# Reshaping a minibinder for a phage pre-tape measure protein

The target is a phage pre-tape measure protein from Alphaproteobacteria, possibly a single domain of it.

Target sequence: MALKYTVKTKDVKDGDEVVGSVHGLSFNAIVGLINLNREVVETLFNKFSGREAESITDTEISAVGMEMLETAPLFVAQVIAEATDAFDGYDPKDENAVNPLDTIMSMPLGLQLAFLQEIMPLTFNAGGGVKKMLALALKASQGASQSGN

Starting binder: SEARRRFLEERLERLERLLRELREGINDATPEIAERILAALREVADLLAEQVPSLPPIAPVIPDPDDEDAFRRFAHRQYALADAFIKQARARLA

This is the structural model for those sequences.
């Protein structure tokens, strides 16, 4: 039987203009984010502990996103870059290249929040919710350390 | 303190030089280049300490070096991350 999954995407708009398209974060992308931002990811897990993904509102995503933009702006940029494939075509040897993370961090705060609002449902609704996905990713990131505990 | 700040600045200067050197070879797509960029990225994350705990990470999925396009794209991505982390660390010291 052939696999029938295709990647779901959602356009992000600024007014009437589409400014990007996002897909959900893969498990490997989430593990990579944890490798560099573990405390941030653990904080998110704790905030949503006991919550179902469907109960988390756009207002709550925006409030958490605002907090993350203040305390961990590069984490937000990494999330958006992963969801938009922003590194495609980036070549640091090109003297005219702009680091995609710099481009993302230069976007207005409201636009960065709009990206997060679209990424969140795409990432977690198919995976059994925010809590389950973060728990699996945190557990996987700790696998190498289990031998000494 | 001023001694701790100067120590951190010296580390950042070394990392900035390393990244510039690695940039020159970035399109040659070697595992050694990728490992050095990952090491620089981890060192910068440690400098930002409050954001990344010292727990051992699971390594990202590293493409087969014989798939040169995939490996080069991986190296470019890790370079971008290290570069952005260094800029953030530099801004916090300013």
């Amino acid at each position: 039987m052939a696999l029938k999954y295709t990647v779901k995407t959602k356009d992000v708009k600024d007014g009437d203009e589409v400014v990007g398209s996002v897909h959900g974060l893969s498990f490997n992308a989430i593990v990579g984010l944890i490798n560099l931002n573990r405390e941030v990811v653990e904080t998110l897990f704790n905030k949503f502990s006991g919550r179902e993904a469907e109960s988390i509102t756009d207002t709550e995503i925006s409030a958490v996103g605002m907090e993350m933009l203040e305390t961990a702006p590069l984490f937000v940029a990494q999330v958006i870059a992963e969801a938009t494939d922003a590194f495609d075509g980036y070549d640091p040897k090109d003297e005219n290249a702009v680091n995609p993370l710099d481009t993302i961090m230069s976007m207005p705060l409201g636009l960065q929040l709009a990206f997060l609002q679209e990424i969140m449902p795409l990432t977690f609704n198919a995976g059994g919710g925010v809590k389950k996905m973060l728990a699996l990713a945190l557990k996987a990131s700790q696998g190498a350390s289990q031998s000494g505990n | 303190s001023e001694a701790r700040r100067r120590f951190l600045e010296e580390r950042l200067e070394r990392l900035e030089r390393l990244l510039r050197e690695l940039r020159e070879g970035i399109n040659d797509a070697t595992p050694e280049i990728a490992e050095r960029i990952l090491a620089a990225l981890r060192e910068v994350a440690d400098l930002l300490a409050e954001q990344v705990p010292s727990l051992p990470p699971i390594a990202p999925v590293i493409p087969d070096p014989d798939d040169e396009d995939a490996f080069r794209r991986f190296a470019h991505r890790q370079y971008a991350l290290a570069d952005a982390f260094i800029k953030q660390a530099r801004a916090r010291l300013a």

Nothing here is measured in a lab: structures and outcomes alike are a computer model's predictions.

## 1. p.Tyr79Phe + p.Ala84Val

In the binder's third helix, Tyr79 rests on target Pro92, and Ala84 on target Leu74 and Leu101. With both replaced, predicted affinity is essentially unchanged, so the parent sequence stays. The pose shifts, but Phe79 and Val84 keep the same partners, suggesting that the tyrosine hydroxyl is dispensable and that a modestly larger side chain fits at 84.

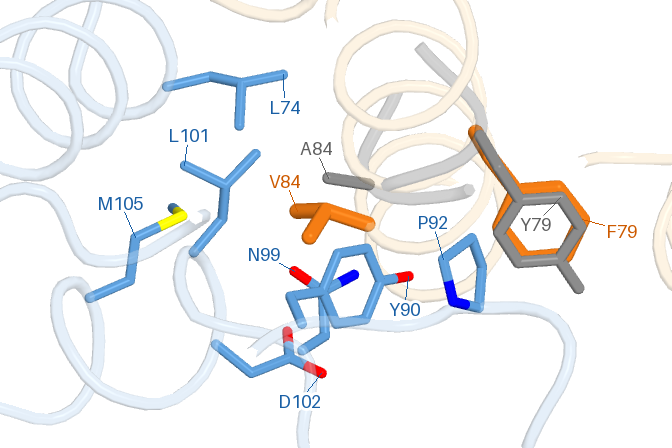
p.Tyr79Phe + p.Ala84Val near target Leu74, Pro92 and Leu101, with old side chains gray, new ones orange and target residues blue. These views use one predicted model apiece and draw its polar contacts as dashes; some don't hold up in repeat predictions, and the text doesn't count them.

## 2. p.Ile26Val

Binder Ile26, in a loop, lies against target Pro92 and Lys93. The predicted effect of shortening it is neutral, and valine is not kept. Val26 reaches only Lys93, while the binder shifts and its third helix trades contacts, perhaps offsetting the loss.

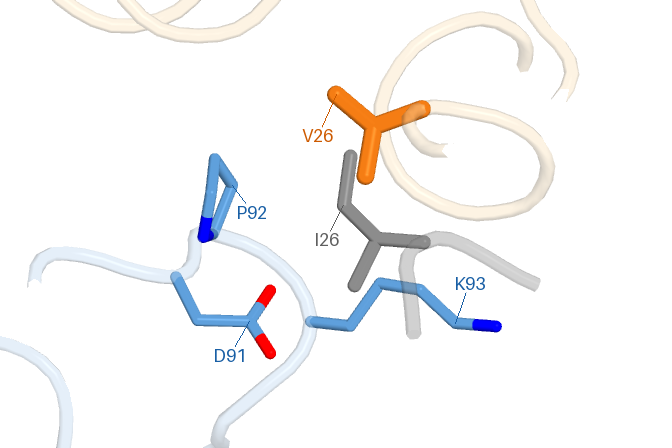
p.Ile26Val beside target Asp91, Pro92 and Lys93.

## 3. p.Arg23Glu + p.Ala84Trp

Arg23, in the binder's first helix, hydrogen-bonds to the backbone of target Pro92 and touches Pro92 and Lys93. Binder Ala84 meets target Leu74 and Leu101. This mutant is far less likely to bind, by the model, and is discarded. No reliable pose emerges. Either the charge reversal or crowding by tryptophan could be responsible.

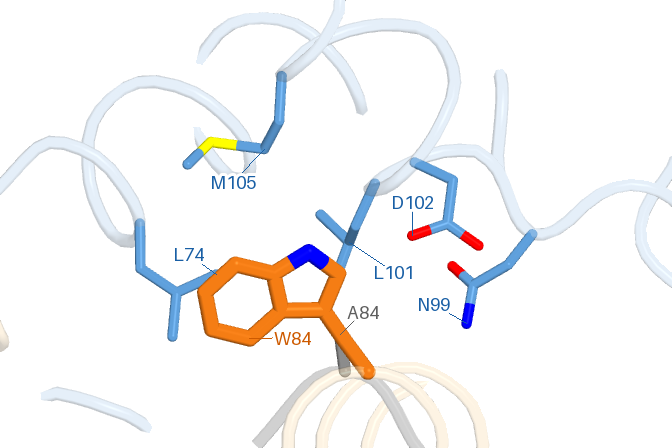
p.Ala84Trp among target Leu74, Asn99, Leu101 and Met105.

## 4. p.Arg77Glu

Binder Arg77, in the third helix, forms a salt bridge with target Glu82 and leans on Phe87. Predicted binding is about as strong after the replacement, and the parent sequence stands. Glu77 loses the bridge but still touches Phe87, and in a shifted pose binder Leu81 and Gln88 reach target Leu74 and Met105. The salt bridge appears expendable.

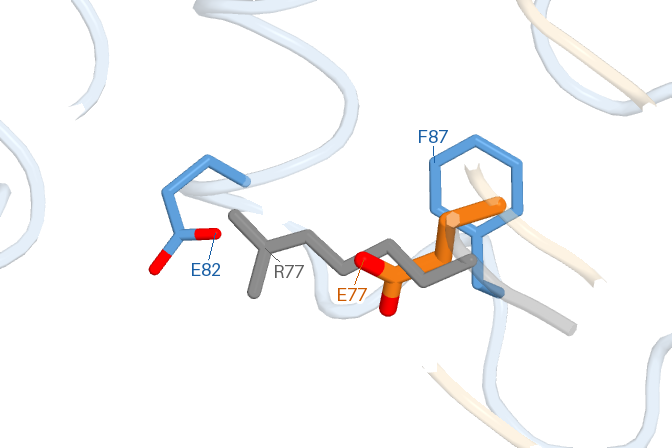
p.Arg77Glu next to target Glu82 and Phe87.

## 5. p.Glu35Arg

Glu35, in the binder's second helix, has no lasting contact with the target. Predicted affinity is higher with arginine, and this mutant becomes the parent sequence.

Arg35 has no steady partner either, but the pose moves. Binder Val61, Ala80 and Leu81 gain contacts with target Ser145, Leu101 and Leu74, respectively, while the Arg23 hydrogen bond and some other contacts go. The benefit is presumably indirect, perhaps because the target is acidic overall.

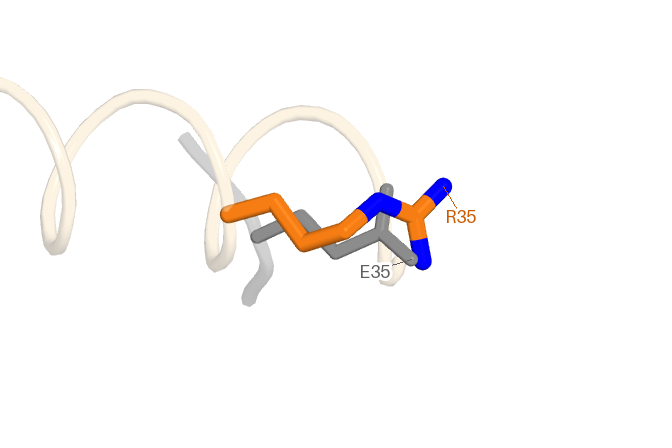
p.Glu35Arg, with the old binder laid onto the new pose and no target residue close enough to draw.

## 6. p.Arg77Met + p.Leu81Asp

Binder Arg77 contacts target Glu82 and Phe87, and one helical turn away Leu81 nestles against target Leu36 and Leu74. The pair of replacements is predicted to destabilize the complex severely and is dropped. The model cannot place the binder with confidence. Since position 77 tolerates glutamate, the likelier cause is Asp81, whose charge would be costly to bury among leucines.

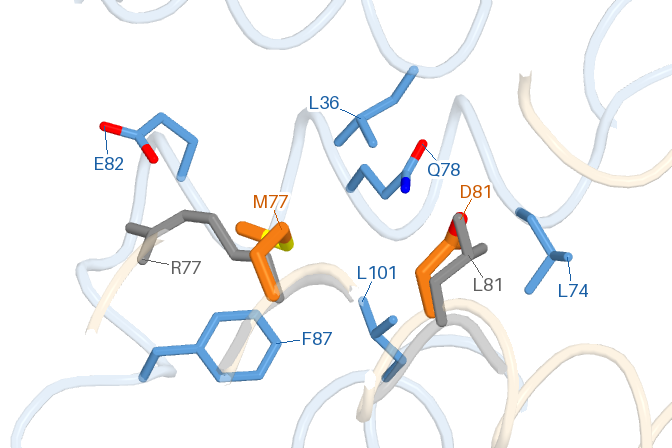
p.Arg77Met + p.Leu81Asp facing target Leu36, Leu74, Glu82 and Phe87.

## 7. p.Ala80Lys

Ala80, in the binder's third helix, sits against target Phe87 and Leu101 and makes a backbone hydrogen bond with Asn99. The predicted effect is strongly negative, so alanine remains. There is no dependable pose to inspect, but a long, charged side chain probably cannot fit this snug, nonpolar site.

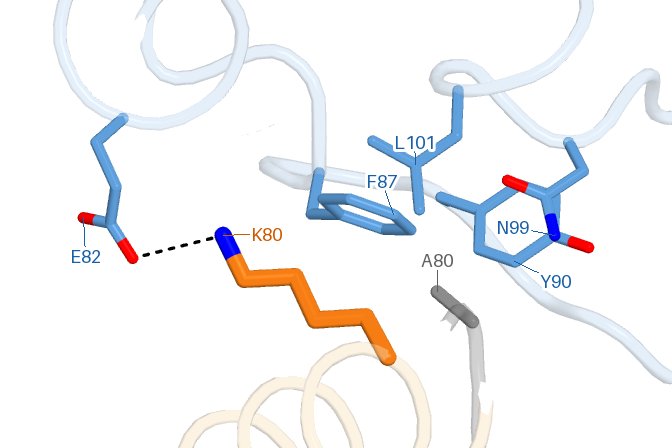
p.Ala80Lys amid target Phe87, Tyr90, Asn99 and Leu101.

## 8. p.Leu55Phe + p.Tyr79Leu

The binder's loop residue Leu55 has no stable partner in the current pose, while Tyr79 lies on target Tyr90 and Pro92. Predicted binding is much weaker, and neither replacement is kept. The binder's placement becomes uncertain. Phenylalanine is tolerated at 79, so a flat ring may matter there, although added bulk at 55 could also be the cause.

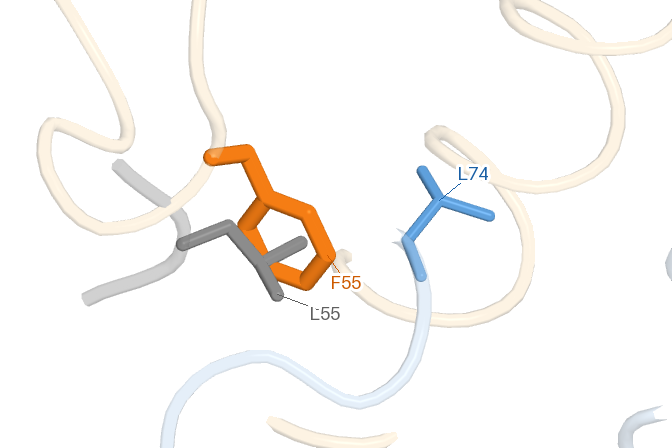
p.Leu55Phe, shown with target Leu74.

## 9. p.Lys87Gln

Binder Lys87, late in the third helix, forms a salt bridge with target Asp102. By the model, the mutant is about as likely to bind as the parent sequence, which is retained. Gln87 only grazes Asp102. This ion pair seems to add little, as is common where water competes for the charges.

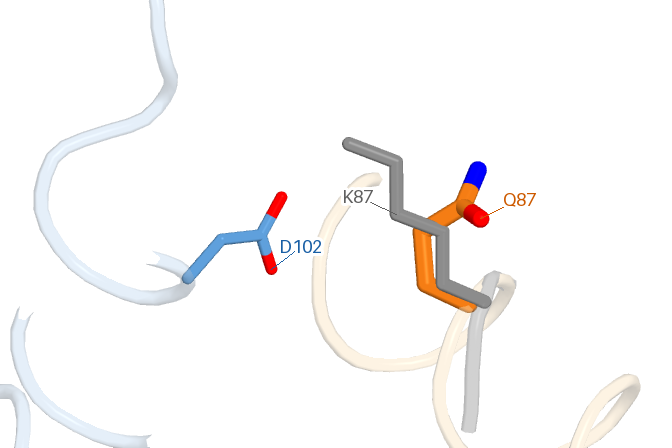
p.Lys87Gln opposite target Asp102.

## 10. p.Ala84Gly + p.Ala89Gln

In the binder's third helix, Ala84 now rests on target Leu101, and Ala89 has no regular partner. Together the replacements are predicted to stabilize the complex, and both enter the parent sequence.

Gly84 just brushes target Leu74, Asn99 and Leu101, and Gln89 makes no lasting contact. As the pose shifts, binder Arg23 regains its hydrogen bond, and Pro56 and Ile58 meet target Ala144 and Val31. The contacts gained in mutant 5 disappear. Glycine may let the helix settle differently, but neither replacement can be credited alone.

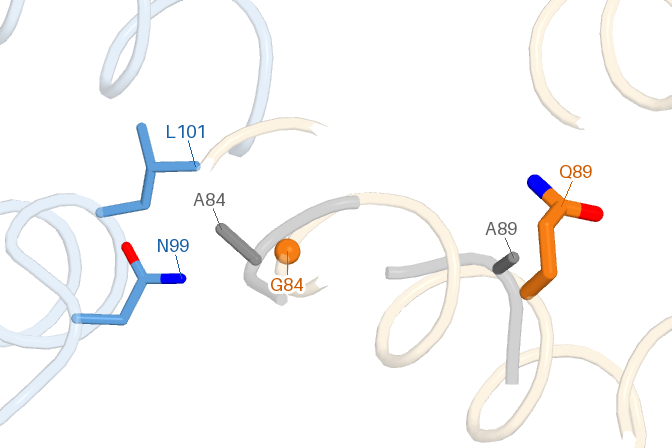
p.Ala84Gly + p.Ala89Gln near target Asn99 and Leu101, with the old binder laid onto the new pose.

## 11. p.Leu55Asp

Binder Leu55 now touches target Arg38, Ser141 and Gln142, with a backbone hydrogen bond to Arg38. Predicted affinity is lower with aspartate, so leucine stays. Asp55 forms no salt bridge with Arg38 and instead touches and hydrogen-bonds to target Ser145. That polar contact apparently fails to repay the lost packing and backbone bond.

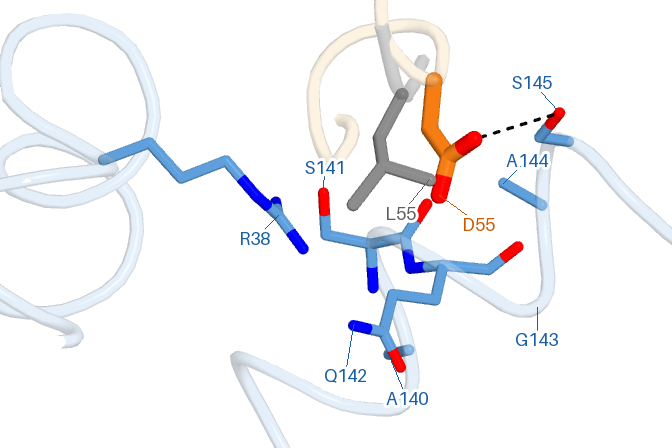
p.Leu55Asp with target Arg38, Ser141, Gln142 and Ser145.

## 12. p.Arg23Asp

Binder Arg23 contacts target Pro92 and Lys93 and hydrogen-bonds to the Pro92 backbone. The replacement has a large negative predicted effect and is set aside.

Asp23 touches only Lys93, and binder Glu24, Ile26 and Asn27 also lose contacts with that target loop. Mutant 5 does well without the Arg23 hydrogen bond, so the trouble may be the new negative charge near target Asp91. This would also fit mutant 3.

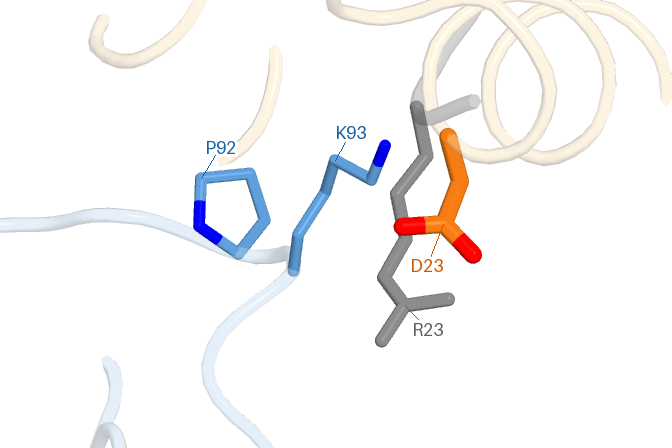
p.Arg23Asp beside target Pro92 and Lys93.

## 13. p.Ile26Leu + p.Val52Leu

Both positions lie in binder loops, Ile26 against target Pro92 and Lys93, and Val52 against target Glu39. The model finds this mutant much less likely to bind, and the parent sequence is unchanged. Neither leucine holds a steady contact, and binder Asn27 loses its hydrogen bond to target Asp91. Altered branching or length may disturb the loops, though it is unclear which replacement matters.

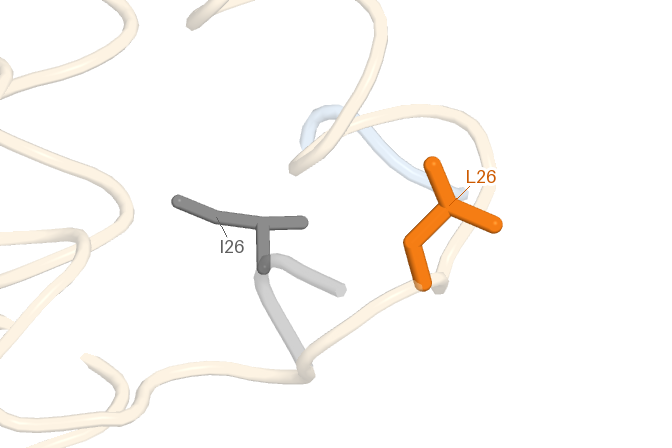
p.Ile26Leu, with the old binder laid onto the new pose and no target residue within drawing range.

## 14. p.Asn27Ser + p.Ala49Ser

Asn27 opens the binder's second helix and hydrogen-bonds to target Asp91, while the binder's loop residue Ala49 has no steady partner. Predicted binding is far weaker, and both serines are rejected. Ser49 gains a contact with target Glu39, but Ser27 only skims Lys93, and binder Arg23 and Glu24 lose contacts with that lysine. Serine may be too short to reach Asp91, although Ser49 could share the blame.

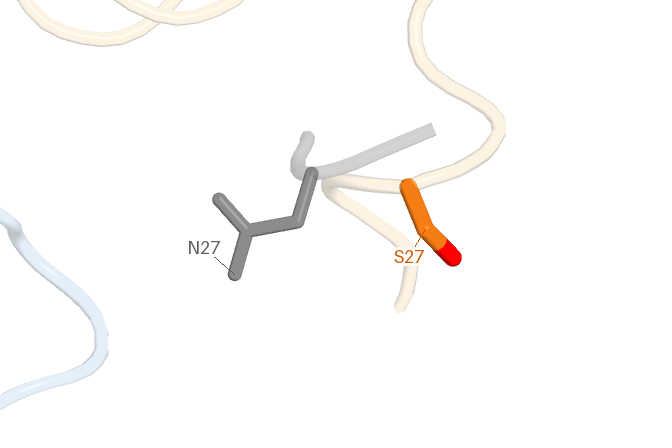
p.Asn27Ser, with the old binder laid onto the new pose and no target residue near enough to show.

## 15. p.Ile26Pro + p.Arg42Gln

Binder Ile26 lies against target Pro92 and Lys93, whereas Arg42, in the second helix, makes no consistent contact. The predicted effect is positive, and the parent sequence takes on both replacements.

Gln42 rests on target Asn35 and hydrogen-bonds to its backbone. Pro26 hardly touches Lys93 and binder Arg23 lets go of the target loop, but binder Leu22 and Gly25 gain backbone hydrogen bonds with Lys93, as does Glu50 with target Glu39. Proline may set the loop in a useful shape while glutamine adds an anchor, but their contributions cannot be separated.

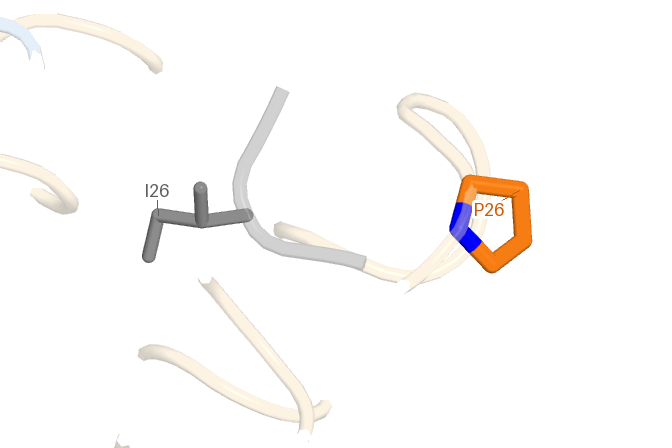
p.Ile26Pro, with the old binder laid onto the new pose and no target residue in range.

## 16. p.Phe85Arg

Phe85, in the binder's third helix, lies against target Leu36 and Leu74. Predicted affinity stays about level, so phenylalanine is retained. Arg85 still touches Leu74 and hydrogen-bonds to target Asn37 and the Leu36 backbone. Its hydrocarbon stem and polar tip plausibly make up for the ring.

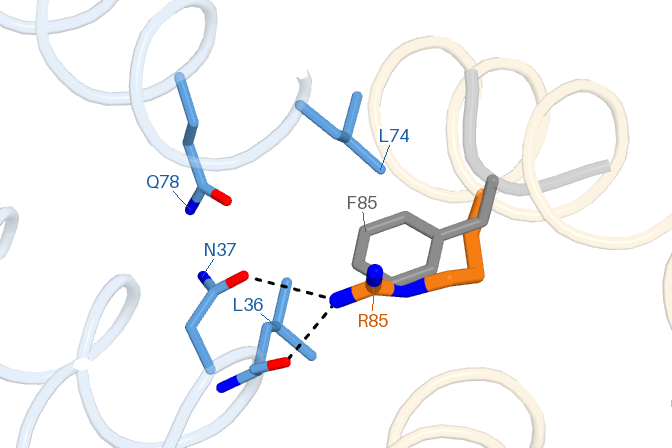
p.Phe85Arg near target Leu36, Asn37, Leu74 and Gln78.

## What this target wants

The best design is mutant 15, carrying p.Ile26Pro + p.Glu35Arg + p.Arg42Gln + p.Ala84Gly + p.Ala89Gln. Its predicted binding is far stronger than the starting binder's, and its modelled interface is confident.

Final binder: SEARRRFLEERLERLERLLRELREGPNDATPEIARRILAALQEVADLLAEQVPSLPPIAPVIPDPDDEDAFRRFAHRQYALADGFIKQQRARLA

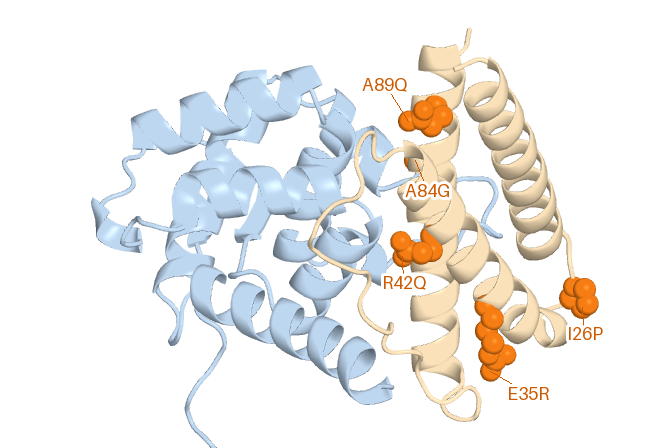
The whole final complex, with the target pale blue, the binder pale orange and side chains that differ from the start as orange spheres.

The predictions favor a binder whose third helix covers the target's nonpolar surface around Leu36, Leu74, Phe87, Tyr90 and Pro92. They point to alanine at binder position 80, a small residue at 84 and, less certainly, a hydrophobic residue at 81 and an aromatic ring at 79. His76 and Asp83, never varied, add hydrogen bonds to target Tyr90 and Asn99. Position 85 accepts phenylalanine or arginine, and the salt bridges at 77 and 87 each appear optional.

Around this core, the model favors backbone hydrogen bonds to target Lys93, Arg38 and Glu39, leucine at binder position 55, and Pro26 together with Gln42, which reaches target Asn35. Binder Ile58, also untested, lies against target Val31, Ile34 and Ala137. Arg35 in the binder helps predicted affinity without a steady contact.

The predictions argue against an acid at binder position 23 or 55 and lysine at 80. Asp81, Trp84, Leu79, Phe55, Leu26, Leu52, Ser27 and Ser49 also warrant caution, though each fares poorly only as part of a pair.